# Mutating a minibinder against a DUF2218 protein

The target, a DUF2218 domain-containing protein from Gammaproteobacteria: MFRSTSHVRTESAARYVNRLCKHWGHKFEVELTPERGFIDFGDSNCELLAHPDHVLMILNSPDEDSLAHMQNVVADHLQRMANSESLEIAWQPAES

The starting binder, 94 residues long: SETVERRVARVQRAAREALRAVREGGGERAYERFRAFALEELRRIAASPDLSPRVKEILREAFAVLGGGEAESPEDRIEAIQKVLYELMFELIS

Structure prediction before any mutation:
């Protein structure tokens, strides 16, 4: 498994995690609490941890190409959940 | 799990379990058990309404891989279907 993380600054982390998990919960298996989301995309998954001033996203995929594809998908959808707030989303490689 | 996406994820999990079983000595029987399960799930996906032409194309490839009489090892056959299932899931997420 290949892993990456992103720390996204926002004071609305819990709201965005909730919106994203409810959106994808119509299609995928999702775990959701007020401070944590987990989305099972099958061979990939994403954990989201809501903190007061950021969301930590942890993404796992089976190879480098799938990880890069999923990074773009997750980032795009998080930005959509934020409506008019401009998010700065950057991914850093991590050991899994 | 009634959605197409959940079914694909379930088949992907079954493929991972089958690959582990084949590598641990389960051989052809582990592959055939997975194949029967995967074919049934893929048939249910194919019966879903509103599939895009691209999804239908990938499904045809998945059926061809699972229906083929290739002389490849069980491991190679599972790895082949895993590549197609990844393409299918990515198309559904995008």
């Amino acid at each position: 498994m290949f892993r990456s993380t992103s720390h996204v600054r926002t004071e609305s982390a819990a709201r965005y995690v909730n919106r994203l998990c409810k959106h994808w919960g119509h299609k995928f298996e999702v775990e959701l609490t007020p401070e944590r989301g987990f989305i099972d995309f099958g061979d990939s998954n994403c954990e989201l941890l809501a903190h007061p001033d950021h969301v930590l996203m942890i993404l796992n995929s089976p190879d480098e190409d799938s990880l890069a594809h999923m990074q773009n998908v997750v980032a795009d959808h998080l930005q959509r959940m934020a409506n008019s707030e401009s998010l700065e989303i950057a991914w850093q490689p991590a050991e899994s | 799990s009634e959605t197409v996406e959940r079914r694909v994820a379930r088949v992907q999990r079954a493929a991972r379990e089958a690959l582990r079983a084949v590598r641990e000595g389960g051989g052809e029987r582990a592959y055939e058990r997975f194949r029967a399960f995967a074919l049934e799930e893929l048939r249910r996906i194919a019966a879903s309404p509103d599939l895009s032409p691209r999804v239908k194309e990938i499904l045809r490839e998945a059926f061809a891989v699972l229906g083929g009489g290739e002389a490849e090892s069980p491991e190679d056959r599972i790895e082949a279907i895993q590549k197609v299932l990844y393409e299918l899931m990515f198309e559904l997420i995008s």

The target's site includes a stretch from Gly25 to Glu29, a segment from Asp40 to Ser44, and a helical face bearing Ser66, His69, Met70 and Val73. The binder meets it mainly through helices 1 and 4. All structures and binding effects here are computed, not measured. Each step is compared with the baseline, the best design so far.

## Step 1: isoleucine 93 to leucine

Binder Ile93, in helix 4, rests against the target's Phe28, Phe41, Met70 and Val73. How does its isomer fare?

Result: Predicted affinity falls, so isoleucine stays. Leucine keeps the other contacts but misses target Val73, suggesting that isoleucine's branching fits this hydrophobic patch better.

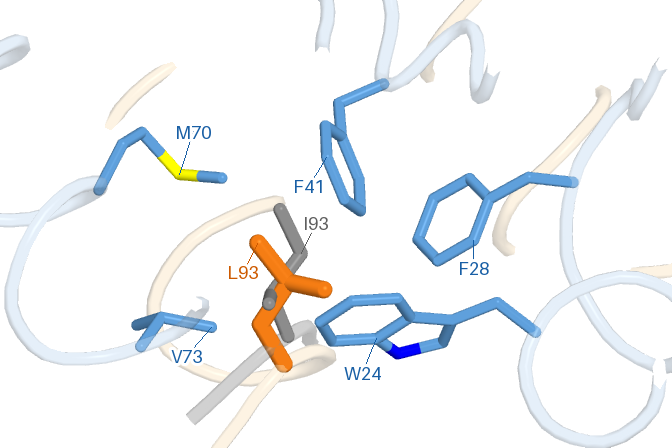
Isoleucine 93 (gray) to leucine (orange), with target residues including Phe28, Met70 and Val73 in blue. The close-ups each come from a single predicted structure, whose polar contacts are dashed; the text goes by what most predictions agree on, which may be fewer bonds.

## Step 2: threonine 3 to arginine

Binder Thr3, in the opening loop, hydrogen-bonds to the backbone of target Lys27. What does arginine do here?

Result: It comes out far behind in the prediction and is dropped. The model cannot place the binder reliably, so contacts offer no explanation, though repulsion from target Lys27 is conceivable.

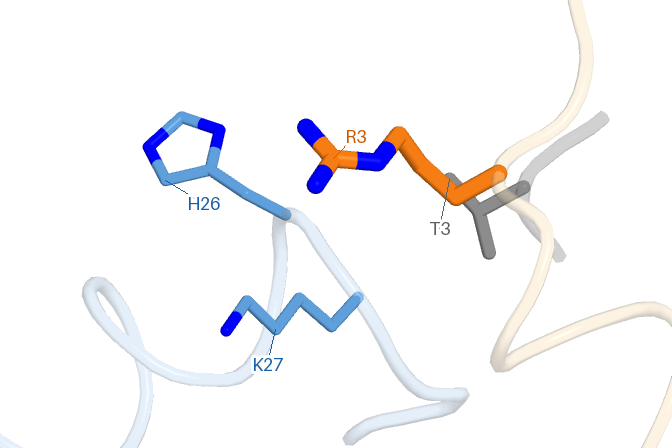
Threonine 3 to arginine, beside target His26 and Lys27.

## Step 3: arginine 16 to lysine

Binder Arg16, in helix 1, forms a salt bridge with target Asp43. How does another positive side chain compare?

Result: Lysine is predicted to diminish binding, and arginine remains. The salt bridge survives, so the contacts leave the difference unexplained.

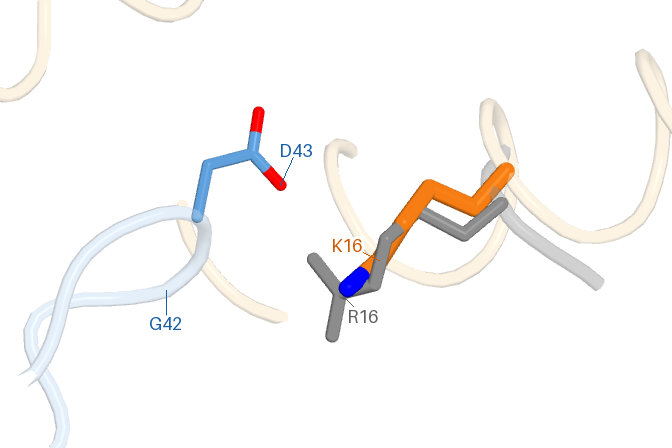
Arginine 16 to lysine, near target Gly42 and Asp43.

## Step 4: leucine 92 to threonine

Binder Leu92, in helix 4, only grazes target Lys27. What follows from a smaller, polar residue?

Result: Predicted affinity decreases sharply, and leucine is retained. No dependable binding arrangement emerges. So light a contact hardly explains this, but threonine favors helices less and might unsettle the binder itself.

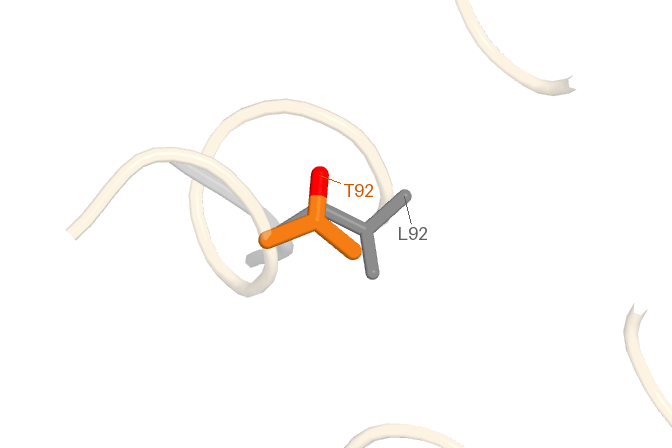
Leucine 92 to threonine, with no target residue near enough to show.

## Step 5: serine 1 to lysine and alanine 9 to serine

Binder Ser1 has no lasting target contact, while Ala9 in helix 1 brushes target Phe41 and Gly42. What happens when both change?

Result: The pair is predicted to be harmful and is discarded. Contacts at both positions are unchanged, and binder Tyr86 gains packing against target His69. Nothing here explains the loss or singles out either mutation.

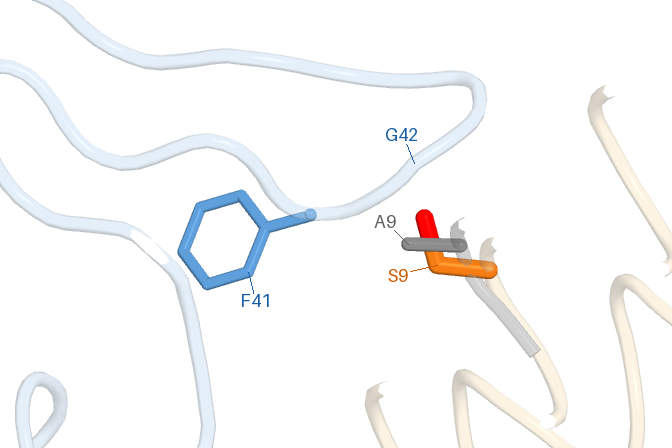
Alanine 9 to serine, beside target Phe41 and Gly42.

## Step 6: arginine 6 to valine

Binder Arg6, in helix 1, hydrogen-bonds to the target backbone at Gly25 and Phe28, lies against Lys27 and Phe28, and pairs with Glu29. How does a short hydrophobic residue do?

Result: Valine comes out behind in the prediction, so arginine stays. Only packing against target Phe28 remains, and the missing polar contacts probably account for the cost.

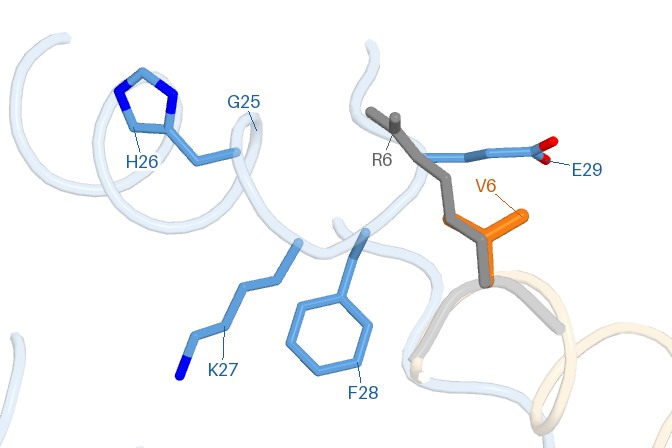
Arginine 6 to valine, with target Gly25 through Glu29.

## Step 7: tyrosine 86 to methionine

Binder Tyr86, in helix 4, touches target Ser66 and hydrogen-bonds to target His69. What comes of exchanging its ring for a flexible chain?

Result: Predicted affinity rises greatly, and Met86 enters the baseline. It lies against target Asp43, Pro62 and Ser66, while binder Phe90 gains contact with target Ser66 and Met70. Methionine may let helix 4 settle more snugly, outweighing the loss of tyrosine's hydrogen bond and of binder Gln12's bond to the target Asp43 side chain.

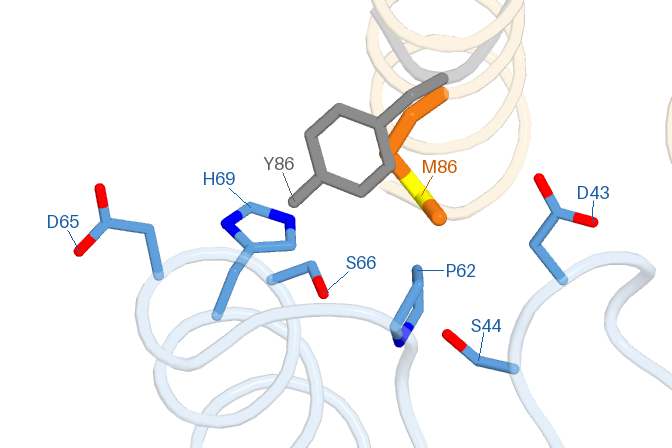
Tyrosine 86 to methionine, among target Asp43, Pro62, Ser66 and His69.

## Step 8: glutamine 12 to tyrosine

Binder Gln12, in helix 1, sits against target Gly42 and Asp43 and hydrogen-bonds to the latter's backbone. What is the effect of an aromatic residue?

Result: Tyrosine is predicted to be very harmful and is rejected. The binder's placement becomes uncertain, perhaps because the ring fits poorly against this target loop.

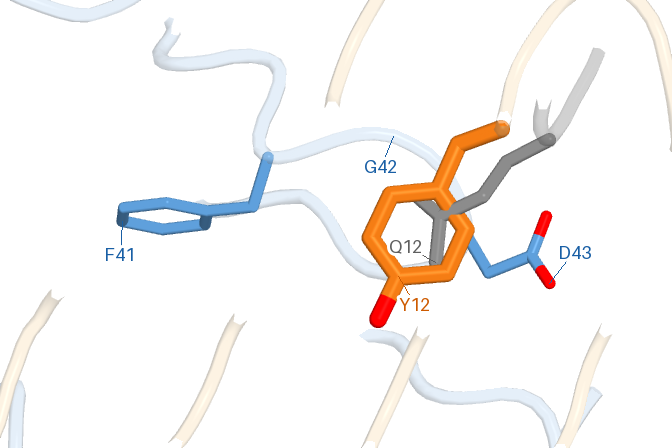
Glutamine 12 to tyrosine, near target Phe41, Gly42 and Asp43.

## Step 9: arginine 6 to glutamate

Binder Arg6 still bonds to the target backbone, lies along Lys27 to Glu29, and forms its salt bridge. What does reversing its charge do?

Result: Predicted affinity falls steeply, and the baseline stands. Glutamate touches only target Lys27. Like valine it loses the polar contacts, and repulsion from target Glu29 may add to the penalty.

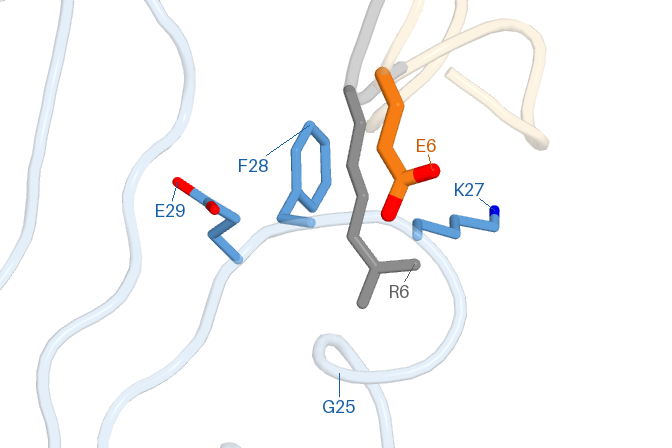
Arginine 6 to glutamate, with target Gly25, Lys27, Phe28 and Glu29.

## Step 10: threonine 3 to leucine

Binder Thr3 holds its hydrogen bond to the backbone of target Lys27. How does a nonpolar replacement fare?

Result: Leucine is predicted to diminish binding greatly and is not kept. It trades the bond for packing against target Lys27, while binder Arg6 loses its own packing there. Leucine may be getting in the arginine's way.

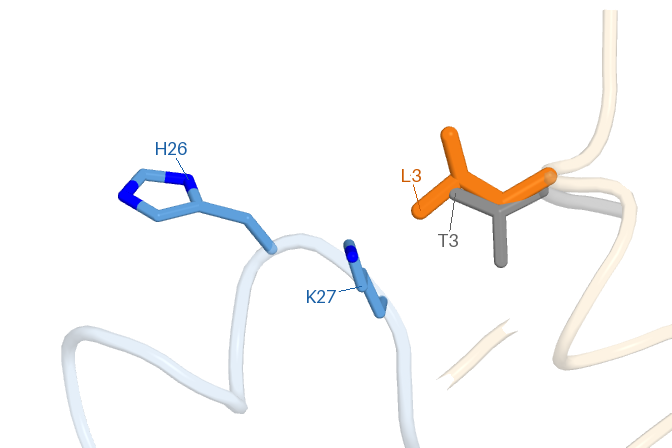
Threonine 3 to leucine, beside target His26 and Lys27.

## Step 11: alanine 9 to valine

Binder Ala9 makes only glancing contact with target Phe41 and Gly42. What do two more methyl groups change?

Result: Predicted affinity increases, and Val9 joins the baseline. Valine nestles against target Phe28, Phe41 and Gly42, probably filling hydrophobic space that alanine leaves empty.

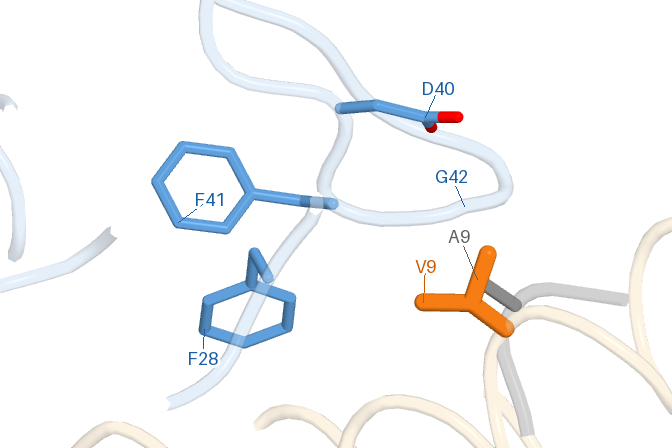
Alanine 9 to valine, among target Phe28, Phe41 and Gly42.

## Step 12: glutamine 12 to isoleucine

Binder Gln12 combines packing against target Gly42 and Asp43 with a backbone hydrogen bond. How does a branched hydrocarbon compare?

Result: The design comes out far behind in the prediction, so glutamine stays. Isoleucine touches the same residues but cannot make the bond, and binder Met86 loses contact with target Asp43 and Ser66. Packing alone seems insufficient here.

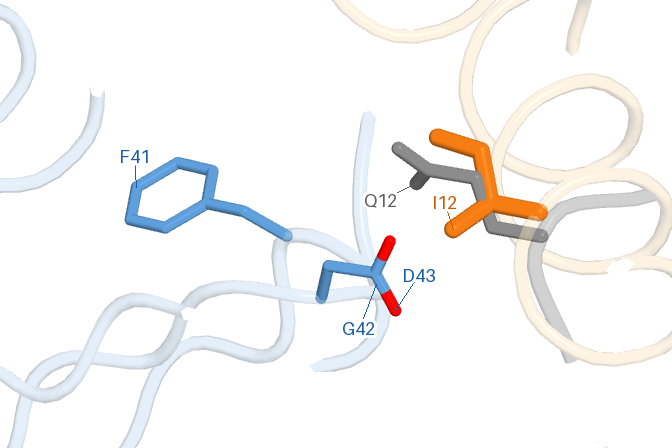
Glutamine 12 to isoleucine, near target Phe41, Gly42 and Asp43.

## Step 13: glutamine 12 to histidine

Binder Gln12 bonds to the backbone of target Asp43. What happens with histidine, which can also form hydrogen bonds?

Result: Predicted affinity decreases sharply, leaving the baseline unchanged. Histidine keeps the packing but bonds to the side chain of target Asp43, and binder Arg6 loses its salt bridge to target Glu29. The particular bond to the backbone appears to matter.

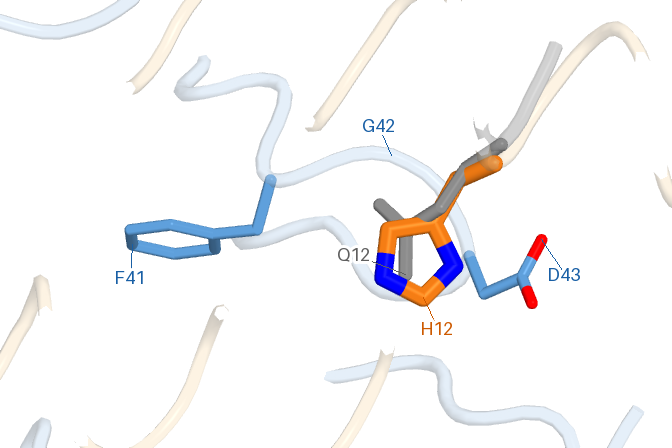
Glutamine 12 to histidine, near target Phe41, Gly42 and Asp43.

## Step 14: glutamate 5 to tryptophan and methionine 89 to glutamine

Binder Glu5, in helix 1, lies against target Lys27 and Phe28, and binder Met89 meets the same Phe28 from helix 4. What is the combined effect?

Result: Together they are predicted to be very harmful, and neither is kept. No trustworthy bound arrangement is found. Added bulk or added polarity beside the target's ring could be responsible, but the two cannot be separated.

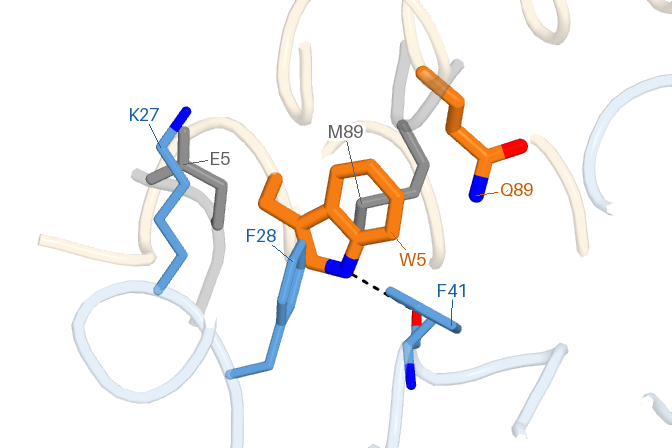
Glutamate 5 to tryptophan and methionine 89 to glutamine, around target Lys27, Phe28 and Phe41.

## Step 15: threonine 3 to proline and phenylalanine 90 to isoleucine

Binder Thr3 bonds to the backbone of target Lys27, and binder Phe90, in helix 4, covers target Ser66, His69 and Met70. How does this pair fare?

Result: It is predicted to boost binding, and both mutations enter the baseline. Proline rests against target Lys27, and isoleucine keeps phenylalanine's partners. Binder Glu5 gains a salt bridge to target Lys27, contact with target Phe41 passes from binder Val9 to Ile93, and binder Arg6 loses its bond to target Gly25. Threonine's hydrogen bond thus seems dispensable here, though neither mutation can be credited alone.

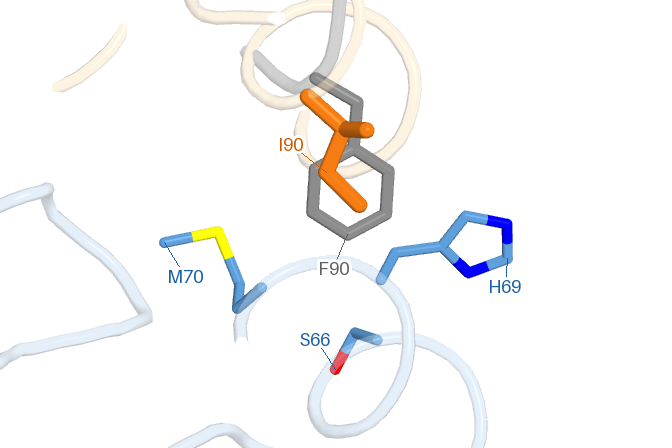
Phenylalanine 90 to isoleucine, against target Ser66, His69 and Met70.

## Step 16: valine 9 to histidine

Binder Val9 now touches target Phe28 and Gly42. What does a larger, polar ring do?

Result: Predicted affinity falls a long way, so valine remains. Histidine meets target Asp40 and Gly42 but not Phe28. Binder Pro3, Arg6 and Gln12 lose packing against target Lys27, Phe28 and Gly42 respectively, suggesting that the ring disturbs the seating of helix 1.

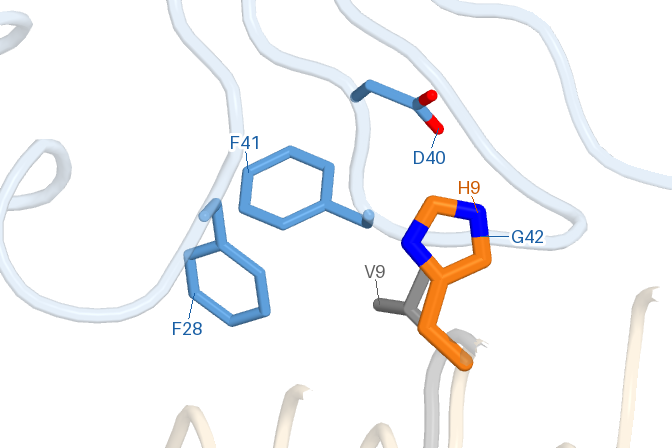
Valine 9 to histidine, among target Phe28, Asp40 and Gly42.

## Step 17: arginine 6 to leucine and methionine 89 to phenylalanine

Binder Arg6 lies against target Lys27 and Phe28 and bonds to the backbone of Phe28, a residue binder Met89 also touches. What follows from two hydrophobic replacements?

Result: They come out far behind in the prediction and are dropped. Both touch target Phe28, and phenylalanine reaches target Met70, but the backbone bond is gone. The binder shifts, gaining contacts at target Asp43 and Pro62 while losing others at Lys27, Phe28 and Gly42. Either mutation could drive the shift.

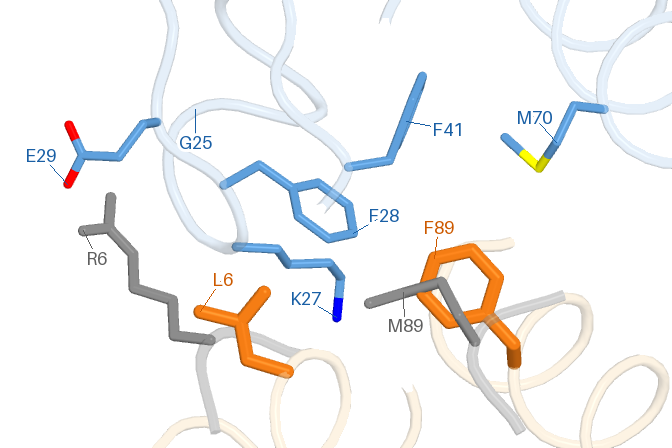
Arginine 6 to leucine and methionine 89 to phenylalanine, with target Lys27, Phe28 and Met70.

## Step 18: isoleucine 90 to leucine

Binder Ile90 sits against target Ser66, His69 and Met70. What does moving its branch point do?

Result: The mutation is predicted to be harmless but brings no clear gain, so isoleucine stays. Leucine has the same partners, suggesting that this surface accepts either shape.

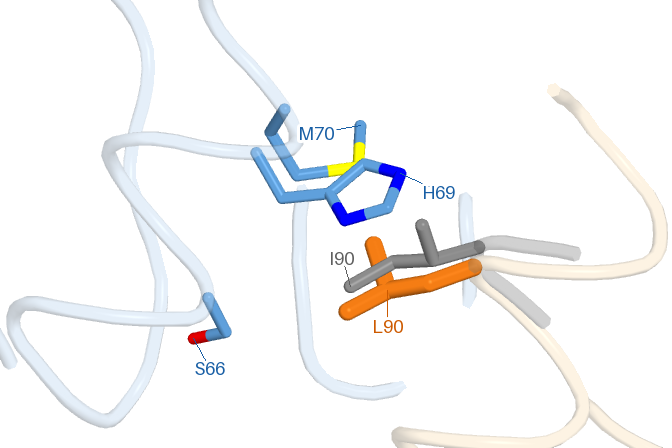
Isoleucine 90 to leucine, against target Ser66, His69 and Met70.

## Step 19: valine 9 to asparagine and glutamine 12 to lysine

Binder Val9 touches target Phe28 and Gly42, while binder Gln12 lies against target Gly42 and Asp43 with its backbone bond. How do an amide and a positive charge compare?

Result: Predicted affinity decreases greatly, and neither is adopted. Asparagine bonds to the backbone of target Phe41, lysine forms a salt bridge with target Asp43, and the backbone of binder Ile93 bonds to target His77. These gains apparently cannot replace valine's packing and glutamine's bond. Binder Pro3 and Arg6 also lose packing, and binder Arg13 loses its salt bridge to target Asp40. Each mutation's share is unknown.

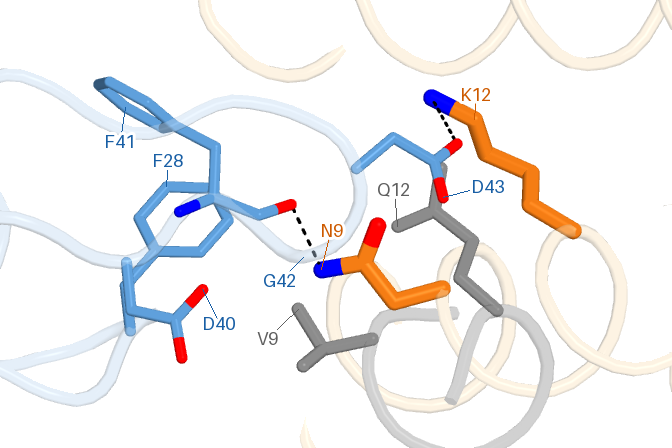
Valine 9 to asparagine and glutamine 12 to lysine, with target Phe28 and Asp40 through Asp43.

## The final design

The best design overall is the baseline from step 15: SEPVERRVVRVQRAAREALRAVREGGGERAYERFRAFALEELRRIAASPDLSPRVKEILREAFAVLGGGEAESPEDRIEAIQKVLMELMIELIS

It carries threonine 3 to proline, alanine 9 to valine, tyrosine 86 to methionine and phenylalanine 90 to isoleucine. It comes out far ahead of the starting binder in the prediction, with a confidently modelled interface.

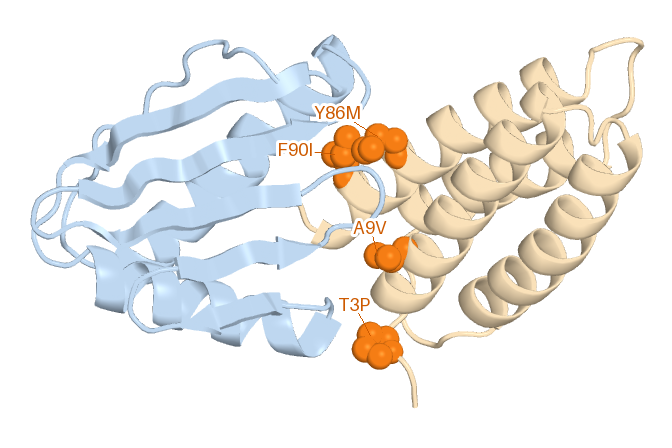
The final complex, with the target pale blue, the binder pale orange and the mutated side chains as orange spheres.

## What this target wants from a binder

The predictions favor moderately sized hydrophobic side chains around target Phe28, supplied by binder Val9, Met89 and Ile93, with Ile93 also reaching target Phe41, Met70 and Val73. Flexible methionine at binder position 86, against target Asp43, Pro62 and Ser66, brings the largest predicted gain. Binder position 90 accepts isoleucine or leucine.

They also favor polar side chains that reach the target's backbone: binder Arg6 to target Phe28, and binder Gln12 to target Asp43. Salt bridges flank these, joining binder Glu5, Arg13 and Arg16 to target Lys27, Asp40 and Asp43 respectively, with arginine preferred over lysine at position 16. Binder Pro3 is favored at least in company with Ile90.

In the binder, the predictions argue against replacing Arg6 or Gln12, and against arginine or leucine at position 3, histidine at 9, threonine at 92 and leucine at 93. Serine and asparagine at 9, tryptophan at 5, and glutamine and phenylalanine at 89 appear only in losing pairs, so the case against each is less certain. Across these designs, new polar contacts do not make up for lost packing and lost bonds to the target's backbone.